# A nanobody against a DUF4160 domain-containing protein

The starting design was a nanobody that sat across one helix of a DUF4160 domain-containing protein from Gammaproteobacteria and the loop leading into it. All structures and binding outcomes described here were computed, not measured.

Target sequence: MPEIDAFLGLSFCLYFFDNKQHKLPHLHVKYGSYELIIAIETGENLEGYLPNKQRKRAEDYIAQHKPQLMLMWQKAVRGENPGKLGDMGGVC

Starting nanobody: EVQLVESGGGLVQAGGSLRLSCAASGSISLDYTTRWYRQAPGKQRELVASIYSSGIKYYVDSVKGRFTISRDNAENTLYLQMNSLKPEDTAVYYCWDSDYDDPITEYWGQGTQVTVSS

Predicted structure:
Amino acid sequence: MPEIDAFLGLSFCLYFFDNKQHKLPHLHVKYGSYELIIAIETGENLEGYLPNKQRKRAEDYIAQHKPQLMLMWQKAVRGENPGKLGDMGGVC
Amino acid sequence: EVQLVESGGGLVQAGGSLRLSCAASGSISLDYTTRWYRQAPGKQRELVASIYSSGIKYYVDSVKGRFTISRDNAENTLYLQMNSLKPEDTAVYYCWDSDYDDPITEYWGQGTQVTVSS
């Protein structure tokens, strides 16, 4: 279960071959015991939920990184390592 | 009491323009992600546009370049400027937001009808 980024208590994960029930490109976002499955293209809720403040932060983050997230999702559905979003350009 | 109220719909000829407004009241904040959806007769409701906290915007391909989503945070109002309208844009348009405290509660307006004649 590759975590591709984390910040402010949010964890963003892509799962290999994770297109059985949700065919759209999607991401798992975790916050404490909450989990949201969210469409990368639209930011819409596919399953689960987060507290709405954290949901809106996750939506904004995904929108800022959408082209890279789409590439990473394509790799994950093929069983390839998607890498980490912040590996090359994290801001400190 | 929490409400979203759309306005600005109407009948317009193809190639025309309309500006939709969505006023939010109560504890609803449009400072975060907010969206426009539409539902044409006999079809499922579809996302049209989103605006995120950062100001990044999303548009469905069929409206890209013709529609502009915006908001006025001081007036707590969401807008959709619709240019170069086509008969295919005929639908009831809804604004959308989610409850600040309840992670599963969403708010929808009653909708505003847009009819584009050829």
């Amino acid at each position: 279960m590759p975590e591709i980024d984390a910040f402010l208590g949010l964890s963003f994960c892509l799962y290999f071959f994770d297109n059985k029930q949700h065919k759209l490109p999607h991401l798992h976002v975790k916050y404490g015991s909450y989990e949201l499955i969210i469409a990368i293209e639209t930011g819409e809720n596919l399953e689960g939920y987060l507290p709405n403040k954290q949901r809106k932060r996750a939506e904004d983050y995904i929108a800022q990184h959408k082209p890279q997230l789409m590439l990473m999702w394509q790799k994950a559905v093929r069983g390839e390592n998607p890498g980490k979003l912040g590996d090359m350009g994290g801001v400190c | 009491e929490v409400q979203l109220v759309e306005s600005g719909g109407g009948l317009v000829q193809a190639g025309g323009s309309l500006r939709l407004s969505c006023a939010a009241s109560g504890s609803i904040s449009l400072d975060y992600t907010t969206r426009w959806y539409r539902q044409a007769p006999g079809k499922q409701r579809e996302l049209v546009a989103s605006i995120y906290s950062s100001g990044i915007k999303y548009y469905v391909d069929s409206v890209k370049g013709r529609f502009t989503i915006s908001r006025d945070n001081a007036e707590n109002t969401l807008y959709l400027q619709m240019n170069s309208l086509k008969p295919e844009d005929t639908a009831v348009y809804y604004c959308w937001d989610s409850d600040y405290d309840d992670p599963i509660t969403e708010y929808w307006g009653q909708g505003t009808q847009v009819t584009v004649s050829s």

Residues are numbered sequentially along each chain, not by an antibody scheme. The target helix presented a basic beginning, with Lys53, Arg55, Lys56 and Arg57, followed by the acidic Glu59 and Asp60. The binder's CDR3 covered the start of this helix and the neighbouring target residues Tyr49 and Pro51, CDR1 faced its middle, and CDR2 reached along to target Ala63 and Gln64. Binder Arg35, Tyr37, Leu47 and Tyr58 met the target loop from Glu41 to Glu44.

## CDR1 and CDR2 along the helix and loop

The first step, p.Thr33Phe, was predicted to diminish binding. Binder Thr33 had rested against target Glu59 and formed a hydrogen bond to it. Phenylalanine has no hydroxyl to offer a carboxylate and needs much more room. Either could explain the loss, although the variant could not be placed reliably on the target.

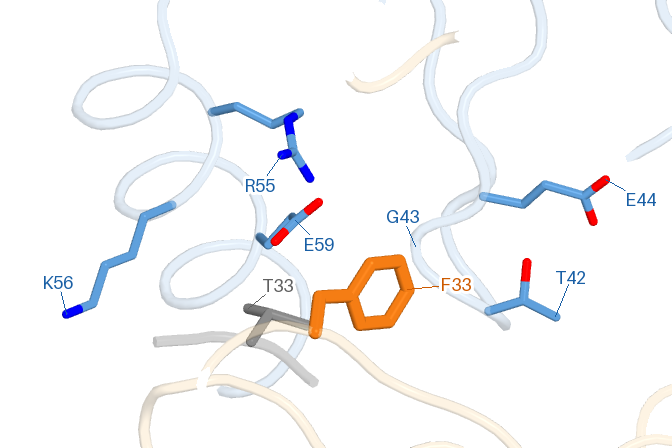
The p.Thr33Phe site near target Arg55, Lys56 and Glu59, with the old side chain gray, the new one orange and target residues blue. Only one of the repeated predictions is pictured each time, with dashes for its possible hydrogen bonds; a bond that most other predictions lack is treated as absent in the text.

Predicted affinity was also lower for p.Tyr52Ile/p.Ser53Thr. Binder Tyr52 had bridged loop and helix, hydrogen bonding to the backbone of target Thr42 while lying against Glu59 and Ala63, whereas binder Ser53 only grazed the helix. No dependable model emerged. Isoleucine probably could not span that gap, but the two mutations were not separated.

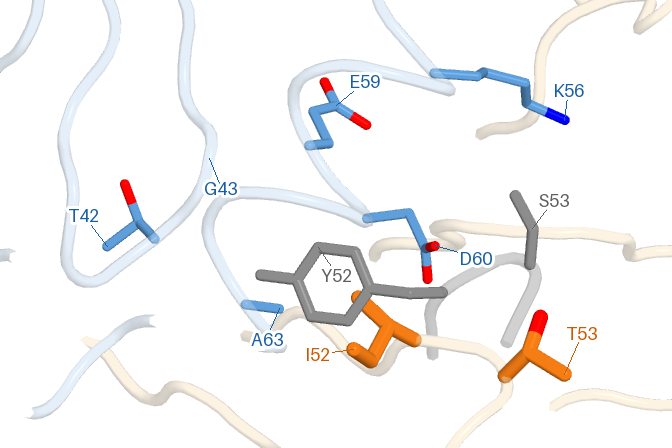
The p.Tyr52Ile/p.Ser53Thr pair with target Thr42, Lys56, Glu59, Asp60 and Ala63.

The next step, p.Tyr58His, had a negative predicted effect. The ring of binder Tyr58 had covered target Glu41 and Thr42. A smaller, more polar imidazole may cover that loop less well, though the variant's position was too uncertain to show this.

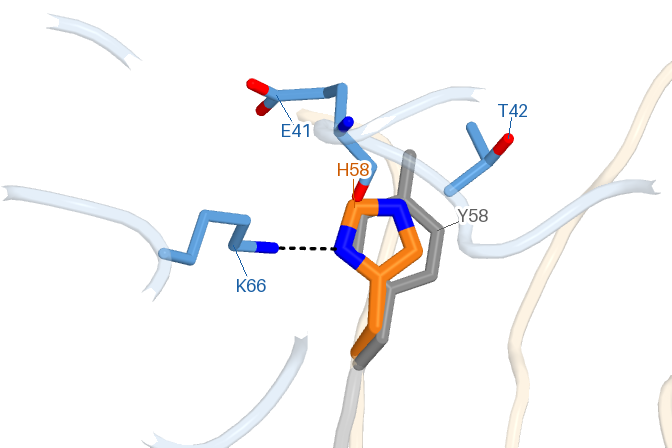
The p.Tyr58His site beside target Glu41, Thr42 and Lys66.

Together, p.Thr33Leu/p.Ser54Gly/p.Pro103Gly were predicted to destabilize the complex. They removed the binder hydroxyls directed at target Glu59 and Asp60, along with the proline ring that lay on target Tyr49 and Pro51. With no trustworthy arrangement to inspect, the loss of partners for the two acids was a plausible but unproven cause.

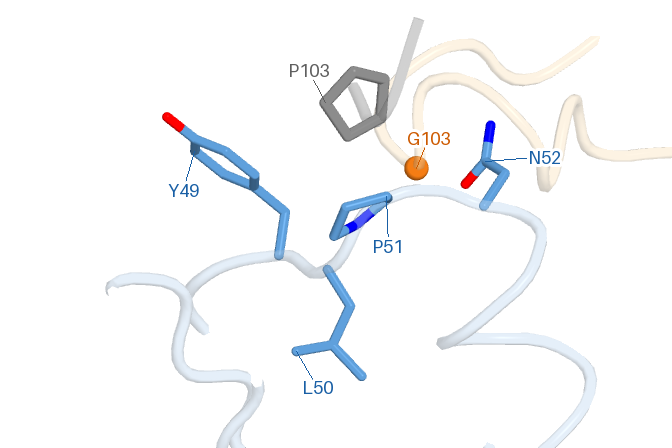
The p.Pro103Gly site near target Tyr49, Pro51 and Asn52, with the variant superimposed on the earlier design's pose.

With p.Tyr32Phe/p.Thr33Gly, predicted affinity was again lower, so the starting nanobody remained the best design so far. Binder Tyr32 had leaned on target Lys56, as phenylalanine could in principle also do, but glycine left no side chain for target Glu59. The new contacts were unresolved. If position 33 was responsible, smallness alone was not enough there.

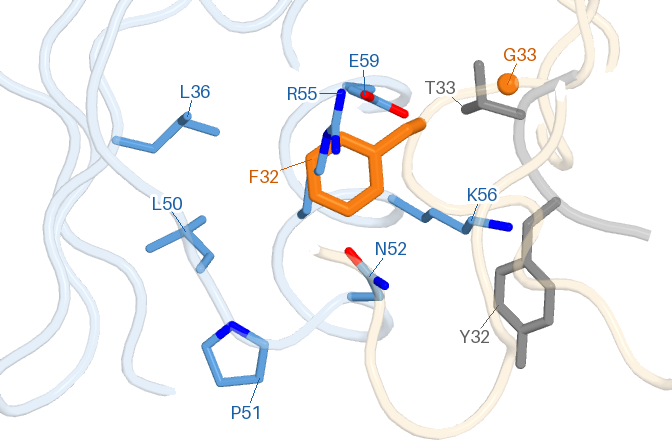
The p.Tyr32Phe/p.Thr33Gly pair with target Asn52, Arg55, Lys56 and Glu59.

## CDR3 and its neighbours at the start of the helix

Tried alone, p.Pro103Gly left predicted affinity about unchanged and was not carried forward. The proline's packing against target Tyr49 and Pro51 gave way to hydrogen bonds from the glycine backbone to target Tyr49 and the Asn52 backbone, while binder Ser98 gained one to target Lys56. The exchange appeared roughly even, which suggested that the earlier triple mutation had suffered mainly at position 33 or 54.

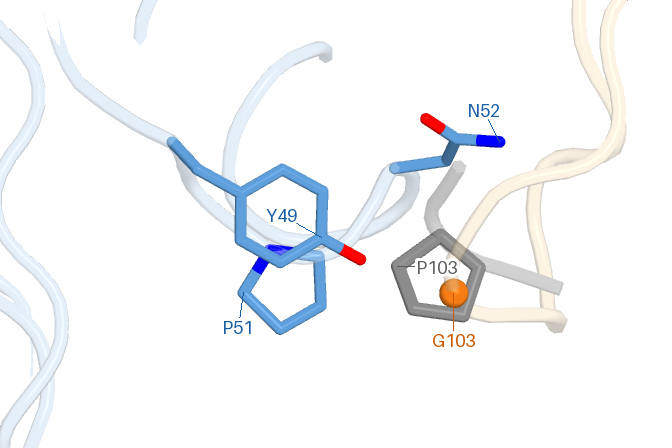
The p.Pro103Gly site with target Tyr49, Pro51 and Asn52, the old binder superimposed on the new pose.

The predicted effect of p.Tyr100Phe was negative. Binder Tyr100 had lain against target Lys53, and the mutation removed only its hydroxyl, yet no reliable binding geometry remained. A polar ring tip may suit these charged surroundings, but the original packing contact did not explain the result.

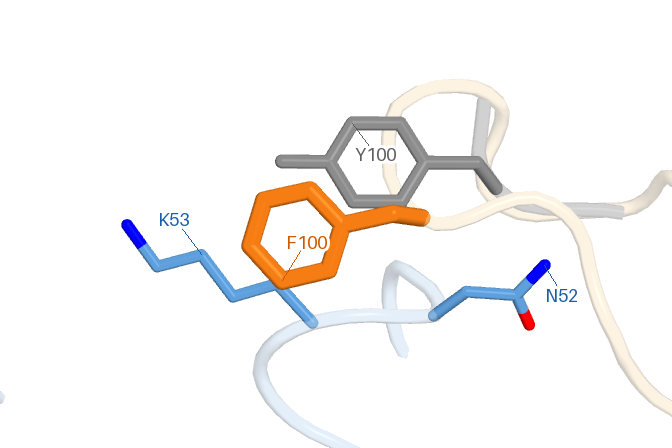
The p.Tyr100Phe site next to target Asn52 and Lys53.

The combination p.Tyr52Lys/p.Asp97Leu/p.Ile104Phe was predicted to diminish binding. It removed the binder's bridging tyrosine, took away the Asp97 salt bridge to target Lys56, and enlarged the side chain touching target Tyr49. Leucine cannot balance a lysine's charge, but the variant had no well-defined placement and no single mutation could be blamed.

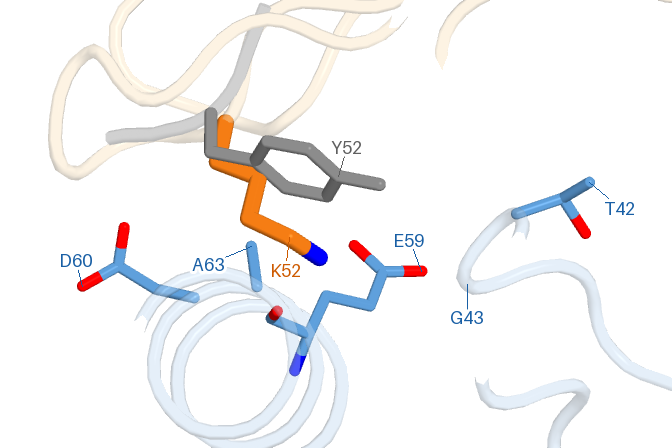
The p.Tyr52Lys site near target Thr42, Glu59 and Ala63, with the variant overlaid on the earlier design's pose.

Predicted affinity was higher for p.Thr33Ser/p.Asp99Gln, which replaced the starting nanobody as the best design so far. Binder Ser33 kept the hydrogen bond to target Glu59 and added a backbone bond to target Lys56. Binder Gln99, like the aspartate, held target Asn52 through its backbone. Further hydrogen bonds joined binder Ser98 to target Lys56 and the binder Pro103 backbone to target Tyr49. A hydroxyl without threonine's methyl group may have allowed a closer fit, although neither mutation was tested alone.

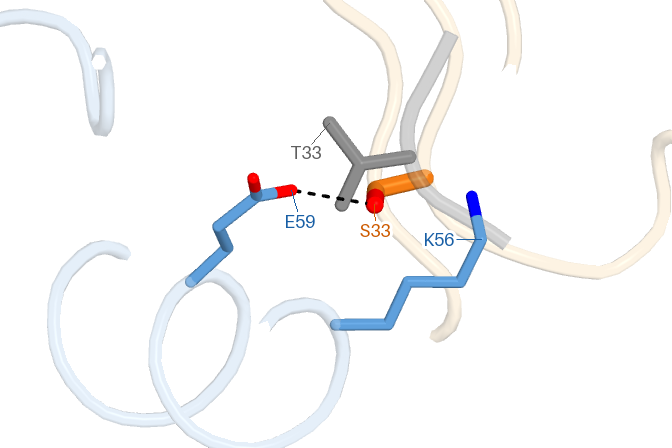
The p.Thr33Ser site with target Lys56 and Glu59.

## Around target Lys56 and Asp60

On this new background, p.Tyr32Lys/p.Ser54Arg was predicted to destabilize the complex severely. A positive charge replaced the binder ring beside target Lys56, inviting repulsion. Arginine might seem a good partner for target Asp60, but binder Ser54 had already held that acid at short range through both backbone and hydroxyl, perhaps leaving no room for a long side chain. Both explanations remained conjecture, since no credible complex was obtained.

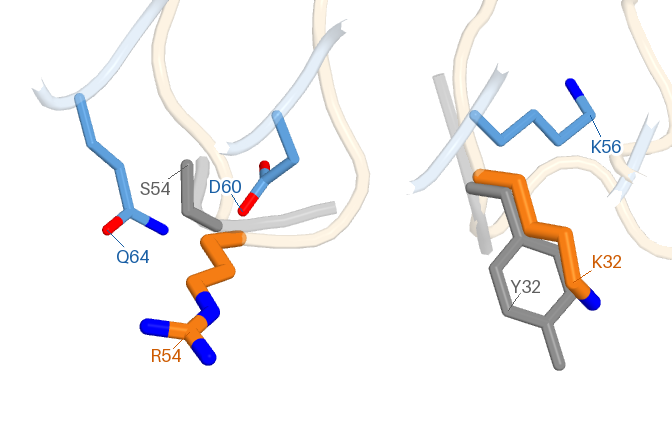
The p.Tyr32Lys/p.Ser54Arg pair near target Lys56, Asp60 and Gln64, with the variant overlaid on the earlier design's pose.

The single mutation p.Ser53Ile was predicted to boost binding and was kept. Binder Ser53 had engaged target Asp60 through its backbone, whereas isoleucine nestled against target Lys56, Arg57 and Asp60. Charged side chains have hydrocarbon stems, and the gain probably came from covering these with a branched nonpolar group.

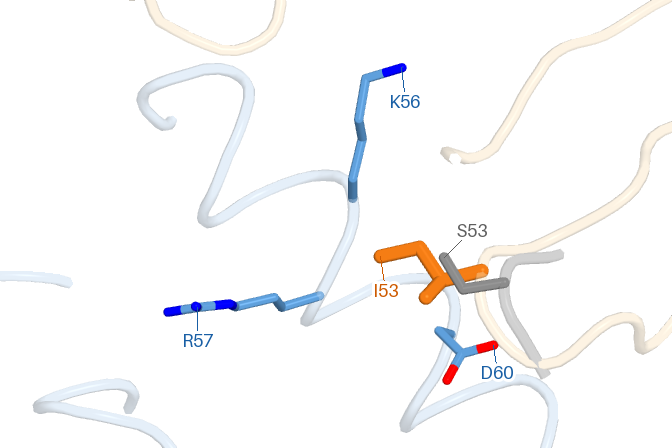
The p.Ser53Ile site among target Lys56, Arg57 and Asp60.

Next came p.Ser50Ala, whose predicted effect was positive, and it too joined the best design so far. Neither serine nor alanine at this binder position touched the target consistently, so contacts did not account for the gain. An indirect effect on the shape of CDR2 was one possibility.

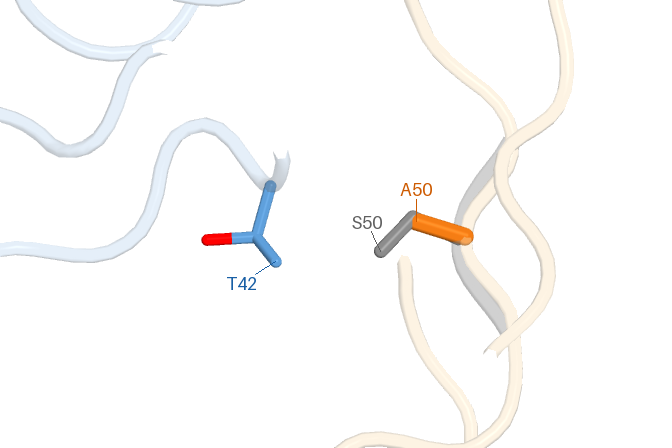
The p.Ser50Ala site, shown with target Thr42.

For p.Ser33Leu/p.Thr105Tyr, predicted affinity was far lower. Binder Ser33 had by then been hydrogen bonding to both target Lys56 and Glu59, and the binder Thr105 backbone to target Asn52. The variant could not be positioned with any certainty. The result agreed with the earlier losses involving bulky nonpolar residues at position 33, though the tyrosine may have contributed.

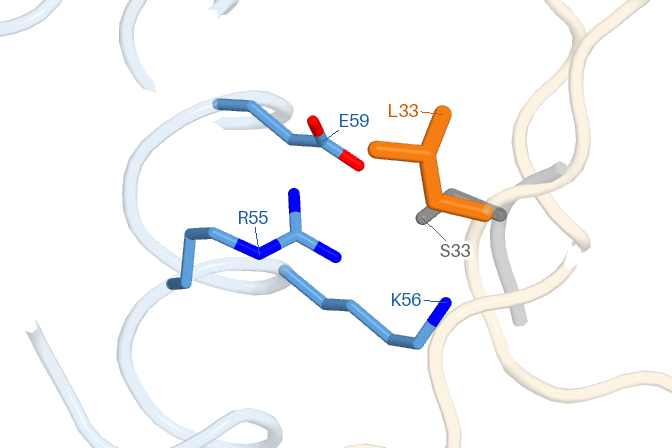
The p.Ser33Leu site near target Arg55, Lys56 and Glu59, with the variant superimposed on the earlier design's pose.

The step p.Ser54Leu/p.Ile56Leu was predicted to diminish binding sharply. Binder Leu54 kept its backbone hydrogen bond to target Asp60, but mere packing replaced the bond from the serine hydroxyl. Binder Leu56 touched target Ala63 and Gln64 as isoleucine had, while binder Tyr100 lost a hydrogen bond it had acquired to target Arg57. Covering a carboxylate while removing one of its donors was the likeliest cost, although the altered shape at position 56 could also have mattered.

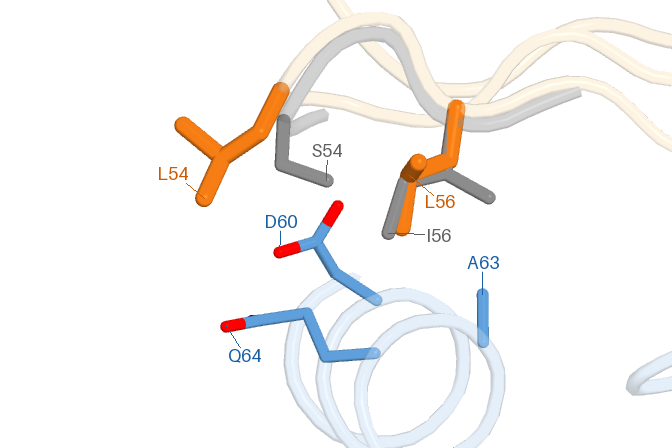
The p.Ser54Leu/p.Ile56Leu pair against target Asp60, Ala63 and Gln64.

## CDR3 around target Asn52

The triple mutation p.Gln99Asp/p.Pro103Tyr/p.Thr105Arg was predicted to stabilize the complex and became the best design so far. The restored binder Asp99 only brushed the target, while Tyr103 and Arg105 maintained backbone hydrogen bonds to target Asn52. Binder Asp101 now engaged that asparagine through both backbone and side chain, and binder Tyr37 regained packing on target Glu44. Lost were the proline's contacts with target Tyr49 and Pro51, the bond from binder Asp102 to target Asn52, and those from the binder Ser33 and Ser98 side chains to target Lys56. The benefit seemed to lie in a rearranged loop and could not be assigned to one mutation.

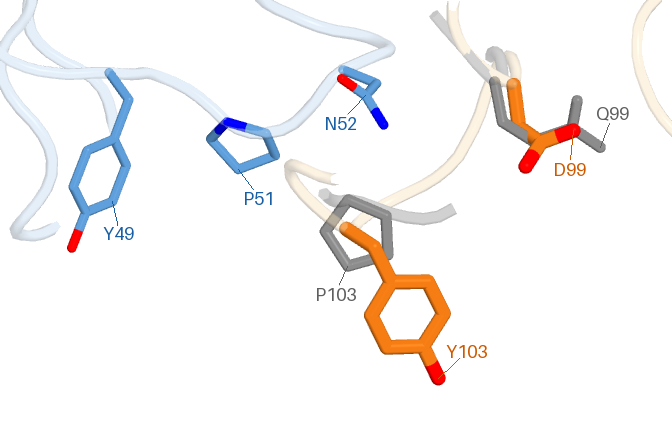
The p.Gln99Asp/p.Pro103Tyr mutations with target Tyr49, Pro51 and Asn52.

For p.Ala50Ser/p.Ser98Tyr/p.Tyr103Pro, the predicted effect was strongly negative, and the variant was set aside. Binder Ser98 had been hydrogen bonding to target Asn52 and Arg55. Tyrosine instead lay against both and Lys56, bonding to target Glu59 and the Lys56 backbone. Binder Pro103 exchanged backbone bonds to target Asn52 for contact with Pro51, and Ser50, still making no steady contact, undid an earlier gain. Binder Tyr37, Ile53 and Trp96 also lost their packing on target Glu44, Arg57 and Arg55, respectively. The large ring may have gained its contacts at the expense of the wider fit, but the two reversions could also have caused the loss.

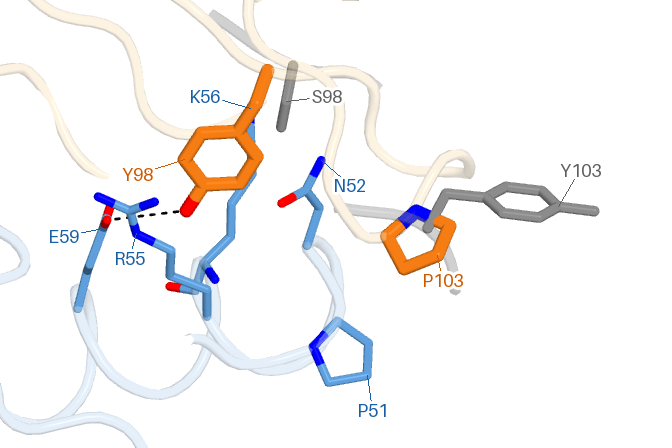
The p.Ser98Tyr/p.Tyr103Pro mutations with target Pro51, Asn52, Arg55, Lys56 and Glu59.

## The interface as a whole

The best design overall carried p.Thr33Ser/p.Ser50Ala/p.Ser53Ile/p.Pro103Tyr/p.Thr105Arg. Its predicted affinity was far higher than that of the starting nanobody, and its interface was modelled with confidence.

Final nanobody: EVQLVESGGGLVQAGGSLRLSCAASGSISLDYSTRWYRQAPGKQRELVAAIYISGIKYYVDSVKGRFTISRDNAENTLYLQMNSLKPEDTAVYYCWDSDYDDYIREYWGQGTQVTVSS

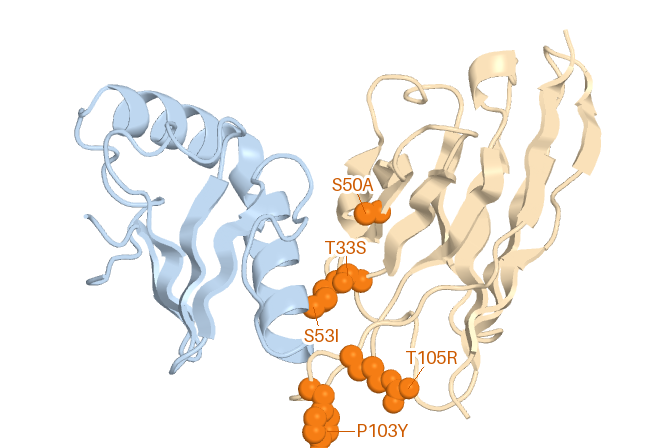
The whole final complex, with the target pale blue, the binder pale orange and the side chains that differ from the start as orange spheres.

The predictions favored small hydroxyl-bearing side chains facing the helix's acids, with binder Ser33 at target Glu59 and binder Ser54 at target Asp60. Nonpolar bulk suited binder position 53, against the stems of charged residues, and alanine suited position 50. The favored design retained Tyr32, Tyr52, Tyr58 and Tyr100 for packing, along with salt bridges from binder Arg35 to target Glu59 and from binder Asp97 to target Lys56. Its CDR3 surrounded target Asn52 with hydrogen bonds, many from the backbone.

The changes most clearly disfavored, each tested alone, were phenylalanine at binder position 33 or 100 and histidine at 58. Combined mutations argued more tentatively against losing the hydroxyl at 33 or 54, replacing Tyr52 or Asp97, putting a positive charge at 32, or enlarging Ser98.